Designing a minibinder against a PTS EIIA domain

A lone arginine supplies the only charged side chain at this site on the PTS EIIA type-4 domain-containing protein of Faecalibaculum rodentium. It sits just past a helix, and a glycine-rich loop lies at the other end of the site. All structures and binding effects described here are computed, and none has been measured.

Target sequence: MIRVVLTGHGTWASGAKAGLDMVAGERDCLQAVDFDGDTNSLTLRLKEVLDGTDPVFVFCDLAGGTPFQVAALTCRGRDNAWILAGASQPMLLEILPMLESGQDPADLMQTAMRAGHDGIRLLSLTGQK

Starting minibinder, 63 residues: PSLADFDDAGTDPERLEGFRQFLRSQFAAKTPGEKDELKRRLMIRYVENQPLMQVVLDVIEEQ

This is the structural model for those sequences.
Amino acid sequence: MIRVVLTGHGTWASGAKAGLDMVAGERDCLQAVDFDGDTNSLTLRLKEVLDGTDPVFVFCDLAGGTPFQVAALTCRGRDNAWILAGASQPMLLEILPMLESGQDPADLMQTAMRAGHDGIRLLSLTGQK
Amino acid sequence: PSLADFDDAGTDPERLEGFRQFLRSQFAAKTPGEKDELKRRLMIRYVENQPLMQVVLDVIEEQ
């Protein structure tokens, strides 16, 4: 079973999980780990949550931020971990129903990236009379 | 030298070792805040460059 871990600054991860649970229902494979500024606490929690042999997707709020760095260091040497930054609800909404599909995890992450891009929409009301 | 001098190193061990030494020199004499910013820049720059990212992670762990 592919596991999905959200991690980010402040309550980004727990807030994102709460929104996903509201829209799509709770899933046991989806966990959130918030970063409150204590890097040691984050490291211990991510090591615990990411422990195991199952494939894992890590979704981070910001590329290069502390949650992203800790996730990368924690997952070093694994051939079954994928880490994506700039995560958004459309990415997760697209792939969560697909986790048991038998598709290649790398392909699921490409699907998530496409869904993220497709979900960025701008409604411009400027210039209307 | 600059980071761009190493971007095409691929898996060449001699160039990867040169990159490692260059990164070590870039972290030297930086304050903790300057190191944090450099870590962030490196992670973003090499996120899709697996050979260089492994060297970046090695050097970050040394800091």

The target presents Leu62, Ala63, Gly64 and Gly65 in the loop, Phe68, Gln69, Ala72 and Leu73 in the helix, and then Arg76. The binder approaches with its third and fourth helices. Mutations are always in the binder, and each candidate is compared with the baseline, the best design so far.

Problem: What happens with Lys39→His in helix 3 and Glu61→Asp in helix 4?

Solution: The candidate ranks worse and is set aside. Lys39 only grazes the target's Gln69, whereas Glu61 rests against its Leu73 and forms a salt bridge with its Arg76. Aspartate's shorter reach might matter, but the candidate has no reliable pose, and the two effects cannot be separated.

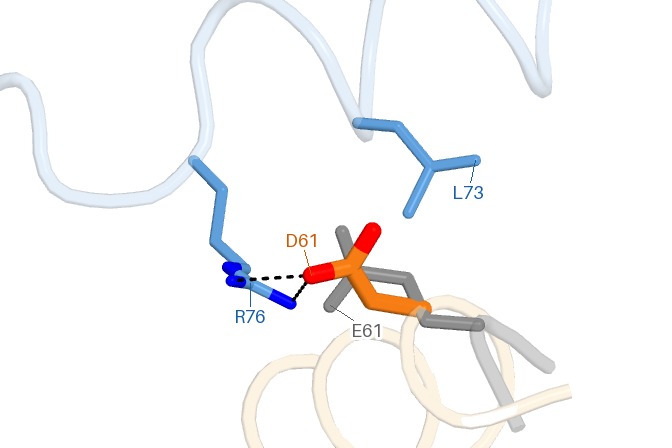
Glu61→Asp beside Leu73 and Arg76, with the old side chain gray, the new one orange and the target's residues blue. These views use one predicted model apiece and draw its polar contacts as dashes; the discussion ignores those that don't recur across predictions.

Problem: How does Arg40→Leu in helix 3 fare?

Solution: It is predicted to bind far worse. Arg40 lies against the target's Gly64, and with leucine the binder finds no convincing placement. A glycine loop leaves backbone exposed, which may suit a long, flexible, polar side chain better than a branched hydrocarbon.

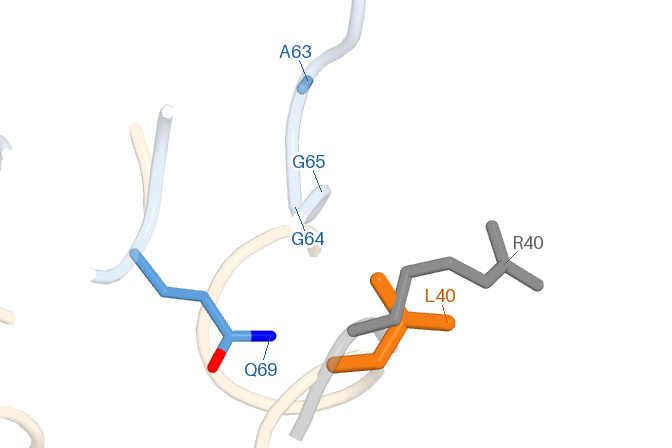
Arg40→Leu near the target's Ala63, Gly64, Gly65 and Gln69.

Problem: What do Lys39→Glu and Glu61→Pro do together?

Solution: The prediction is about unchanged, and the baseline stays. Glu39 skims the target's Gln69 as lysine does. Pro61 gives up the salt bridge to Arg76 but still touches Leu73, while the binder's Met43 gains contact with the target's Ala72. That salt bridge therefore seems dispensable, at least in this combination.

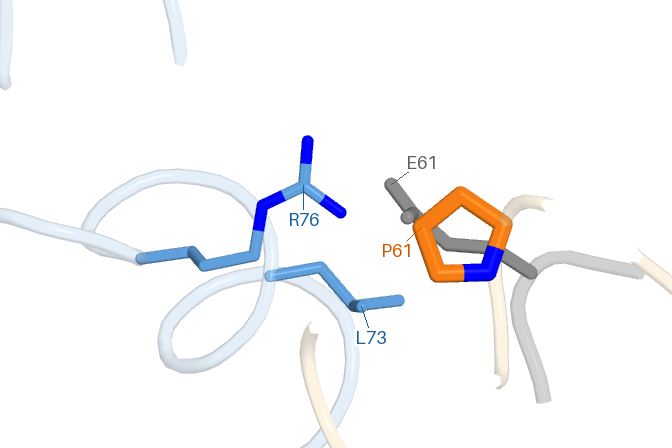
Glu61→Pro beside the target's Leu73 and Arg76.

Problem: What follows from Phe22→His in helix 2 and Ile44→Ala in helix 3?

Solution: The pair is predicted to improve binding and becomes the baseline. Neither residue at position 22 has a lasting contact with the target. Ala44 meets the target's Ala63 just as isoleucine does, so a methyl group is enough to reach it. Less bulk may help, though this candidate cannot apportion the credit.

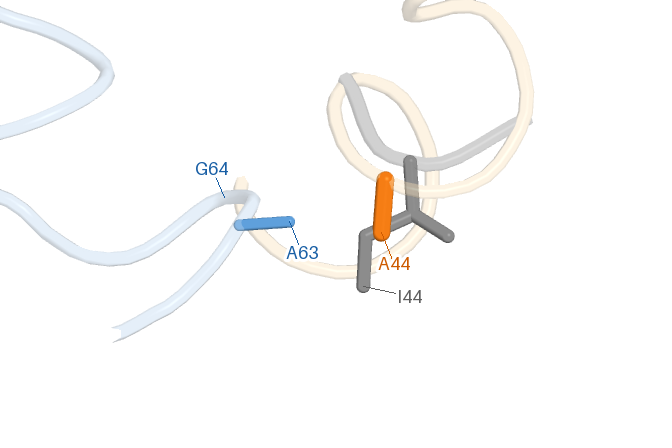
Ile44→Ala next to the target's Ala63 and Gly64.

Problem: How do Leu57→Ser and Asp58→Ala, both in helix 4, affect the design?

Solution: The candidate comes out far behind in the prediction. In the baseline, Leu57 nestles against the target's Leu73 and Arg76, and Asp58 forms a salt bridge with Arg76. The mutations remove a hydrophobic side chain and a complementary charge at once, and no dependable pose remains. Either loss could be responsible.

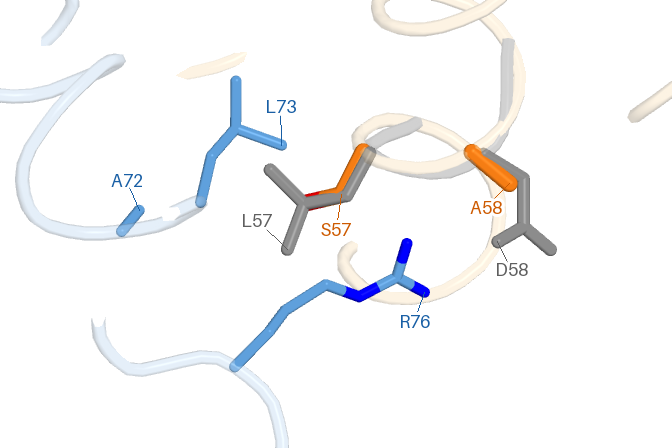
Leu57→Ser and Asp58→Ala, overlaid on the earlier design's pose, near the target's Ala72, Leu73 and Arg76.

Problem: What about Leu57→Lys alone?

Solution: This ranks far worse, again without a trustworthy pose. Lysine would bring a positive charge to where leucine meets the target's Leu73 and the already positive Arg76. Poorer hydrophobic packing and charge repulsion are both plausible causes.

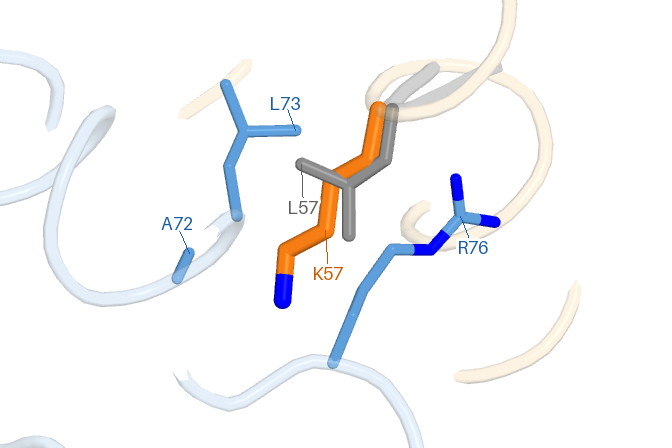
Leu57→Lys, overlaid on the earlier design's pose, near the target's Ala72, Leu73 and Arg76.

Problem: What does Glu61→Asp do by itself?

Solution: It is predicted to weaken binding. Aspartate keeps the charge but is one carbon shorter, and it holds on to neither Leu73 nor Arg76 of the target. The earlier proline candidate also lacks the salt bridge, yet keeps its rank, so contact with Leu73 may be the more important loss.

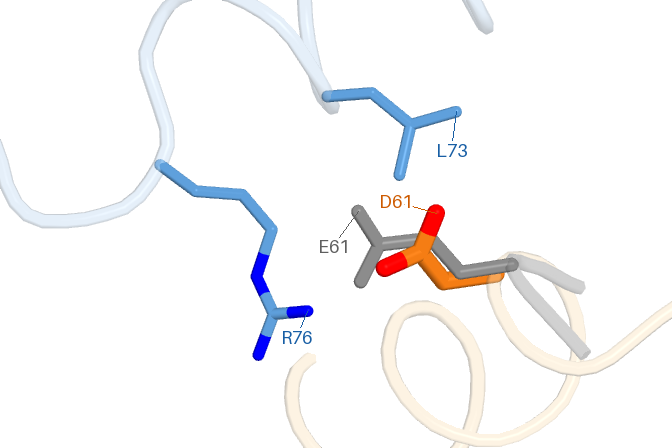
Glu61→Asp beside the target's Leu73 and Arg76.

Problem: What is the effect of Met43→Ala in helix 3?

Solution: The candidate comes out ahead in the prediction and is the new baseline. Methionine leans on the target's Phe68 and Gln69, whereas alanine touches Phe68 and Gly64. Elsewhere, the binder's Met53 now reaches Phe68, and its Leu57 reaches Ala72. The smaller side chain probably lets both binder helices settle more snugly.

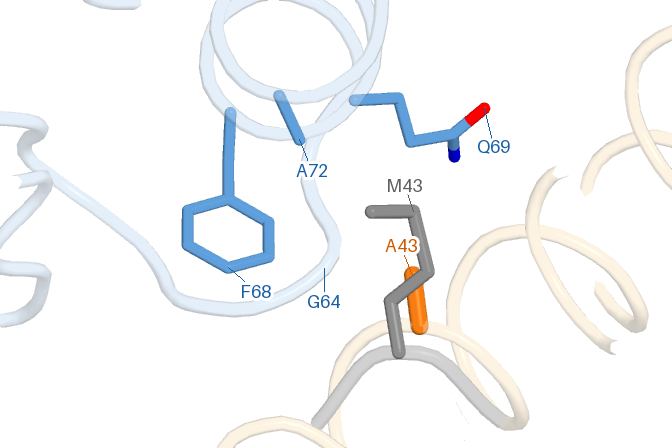
Met43→Ala among the target's Gly64, Phe68, Gln69 and Ala72.

Problem: How does Val47→Met, in the loop after helix 3, compare?

Solution: It is predicted to strengthen binding and is carried forward. Both side chains contact the target's Phe68, so the partner is unchanged. Methionine is longer and more flexible, and its sulfur interacts well with aromatic rings, which may give a better fit.

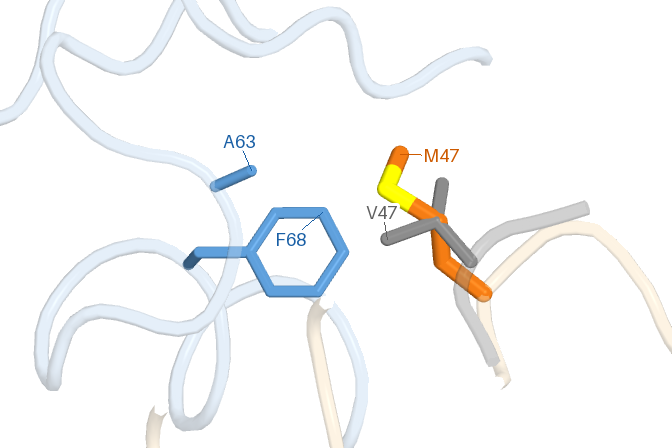
Val47→Met near the target's Ala63 and Phe68.

Problem: What comes of Ile60→His in helix 4?

Solution: The mutation is predicted to impair binding greatly. Ile60 just brushes the target's Gln69, while histidine forms a hydrogen bond with it. The binder's Ala43 also gains contact with Gln69, but its Met53 leaves Phe68. The new hydrogen bond may come at the expense of more valuable hydrophobic packing.

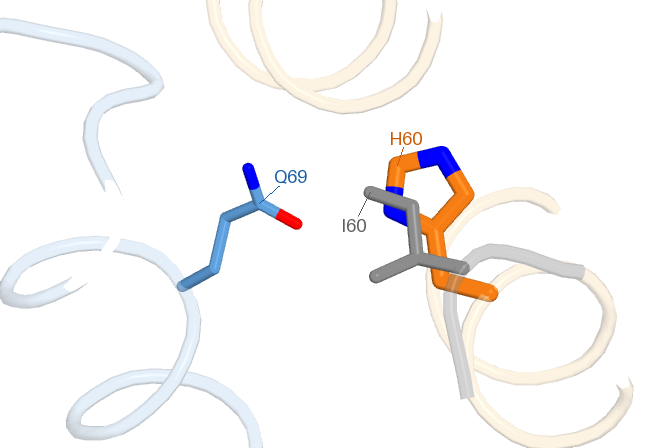
Ile60→His beside the target's Gln69.

Problem: What does Ala44→Asp do?

Solution: It ranks far worse, and its placement on the target is uncertain. Ala44 sits against the target's Ala63. A carboxylate there would probably have to shed water with no positive partner to compensate.

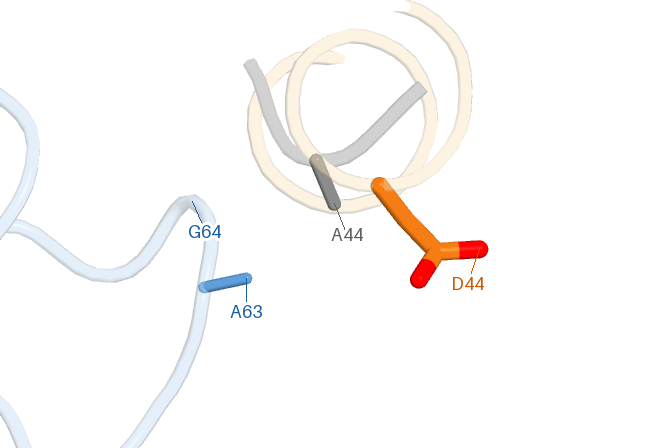
Ala44→Asp next to the target's Ala63 and Gly64.

Problem: How do Tyr46→Phe in helix 3 and Gln54→Asp in helix 4 perform?

Solution: This candidate is predicted to bind better, and both mutations join the baseline. Position 46 makes no persistent target contact before or after. Asp54 keeps the backbone hydrogen bond to the target's Arg76 but loses glutamine's additional hydrogen bond. The contacts do not explain the gain. Extra negative charge near Arg76 may help, as may an effect of Phe46 within the binder.

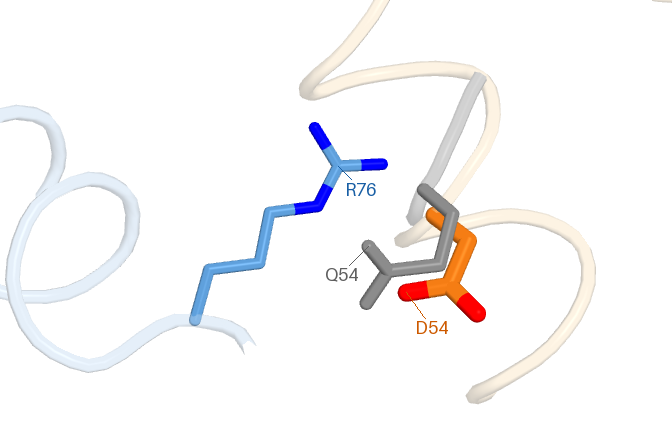
Gln54→Asp beside the target's Arg76.

Problem: What happens with Ala44→Gly and Leu57→Phe?

Solution: The pair falls far behind in the prediction. Gly44 makes only glancing contact with the target's Ala63 and Gly64, and the binder's Ala43 trades Gly64 for Gln69. Phe57 keeps leucine's partners, Ala72, Leu73 and Arg76. Glycine may loosen helix 3, or the ring may be too bulky, but neither mutation is tested alone.

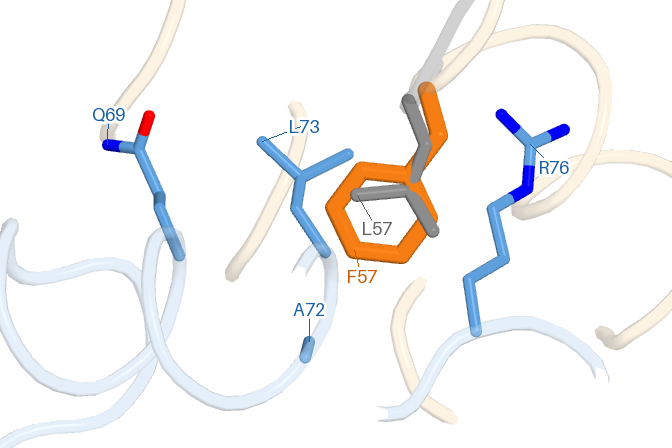
Leu57→Phe among the target's Gln69, Ala72, Leu73 and Arg76.

Problem: How does Leu57→Asn fare?

Solution: Predicted binding is much weaker, with no well-defined pose. Asparagine is close to leucine in size, but offers a polar amide to the target's Ala72, Leu73 and Arg76. Since it is uncharged, repulsion cannot explain this result. Lost hydrophobic packing fits the serine, lysine and asparagine candidates alike.

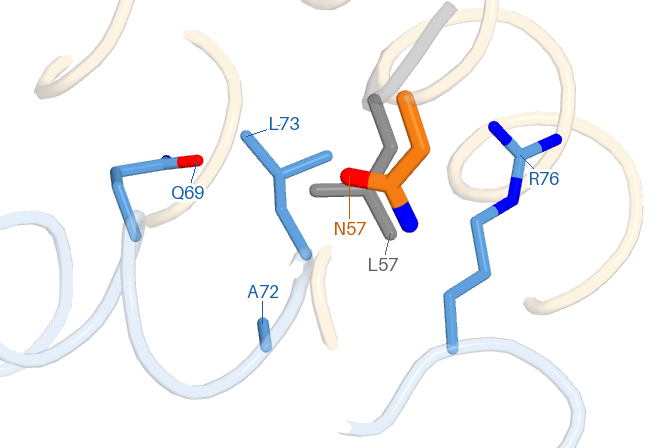
Leu57→Asn among the target's Gln69, Ala72, Leu73 and Arg76.

Problem: What is the effect of Ala44→Ile, which restores the starting residue?

Solution: The candidate ranks far worse. Isoleucine still touches the target's Ala63, but the binder's Ala43 loses Gly64, while its Ile60 gains contact with Gln69. The extra bulk seems to prop helix 3 away from the loop. This isolates a preference for alanine in the current baseline and suggests that Ala44 contributes to the earlier gain alongside His22.

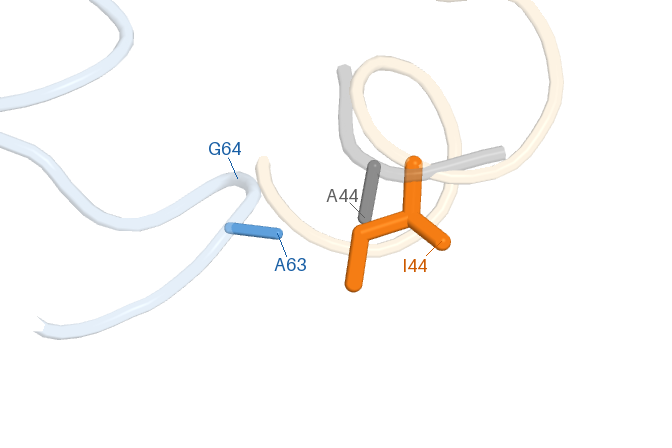
Ala44→Ile next to the target's Ala63 and Gly64.

Problem: What do Arg40→Leu and Ile60→Trp do together?

Solution: They are predicted to impair binding severely. Leu40 keeps the target's Gly64 and adds Leu62. Trp60 presses on Phe68 and Gln69, and the binder's Lys39 now forms a hydrogen bond with Gln69. However, Ala43 leaves Gly64 and Phe68 for Ala63, which Ala44 no longer touches. The new contacts appear to displace a closer fit. Leu40 also ranks far worse alone in the starting design, so tryptophan's share is unclear.

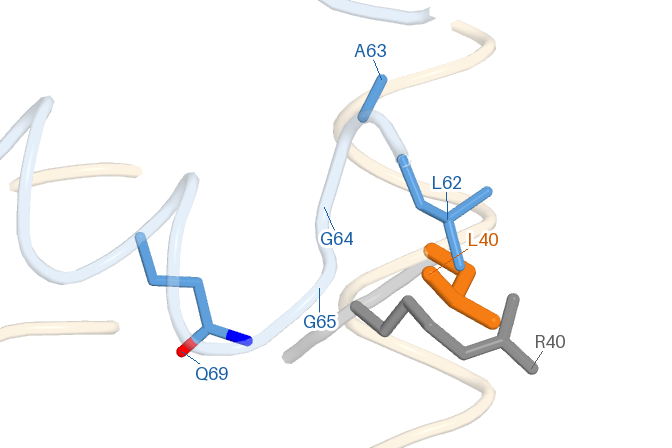
Arg40→Leu near the target's Leu62, Ala63, Gly64, Gly65 and Gln69.

The best design overall carries Phe22→His, Met43→Ala, Ile44→Ala, Tyr46→Phe, Val47→Met and Gln54→Asp. It is predicted to bind far better than the starting design, and its interface is modelled with confidence.

Final sequence: PSLADFDDAGTDPERLEGFRQHLRSQFAAKTPGEKDELKRRLAARFMENQPLMDVVLDVIEEQ

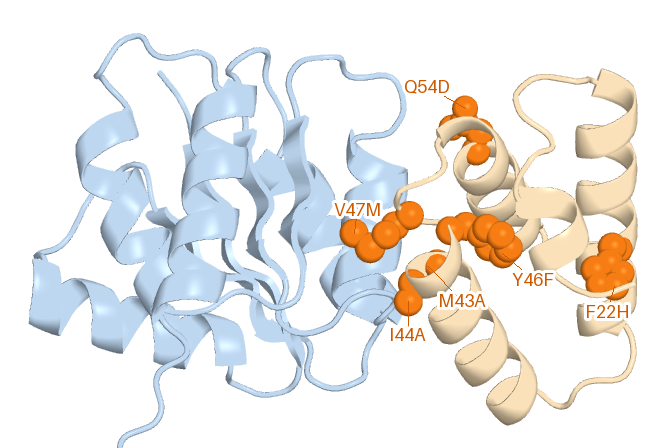
The final complex, with the target pale blue, the binder pale orange and side chains that differ from the start as orange spheres.

At the target's glycine-rich loop, the predictions favor a close approach, with alanine at binder positions 43 and 44 and arginine kept at 40. The target's Phe68 is best served by Ala43 together with flexible methionines at 47 and 53. Against its Ala72, Leu73 and Arg76, the predictions favor leucine at 57 over every replacement tried. Asp54, Asp58 and Glu61 surround Arg76 with negative charge, although the first two are never tested singly and position 61 may matter more for reaching Leu73.

The predictions argue against bulk or negative charge at 44, polar side chains at 57, leucine at 40, histidine at 60 and aspartate at 61. They also caution against adding contacts with the target's Gln69 at the cost of packing on Phe68 or the loop.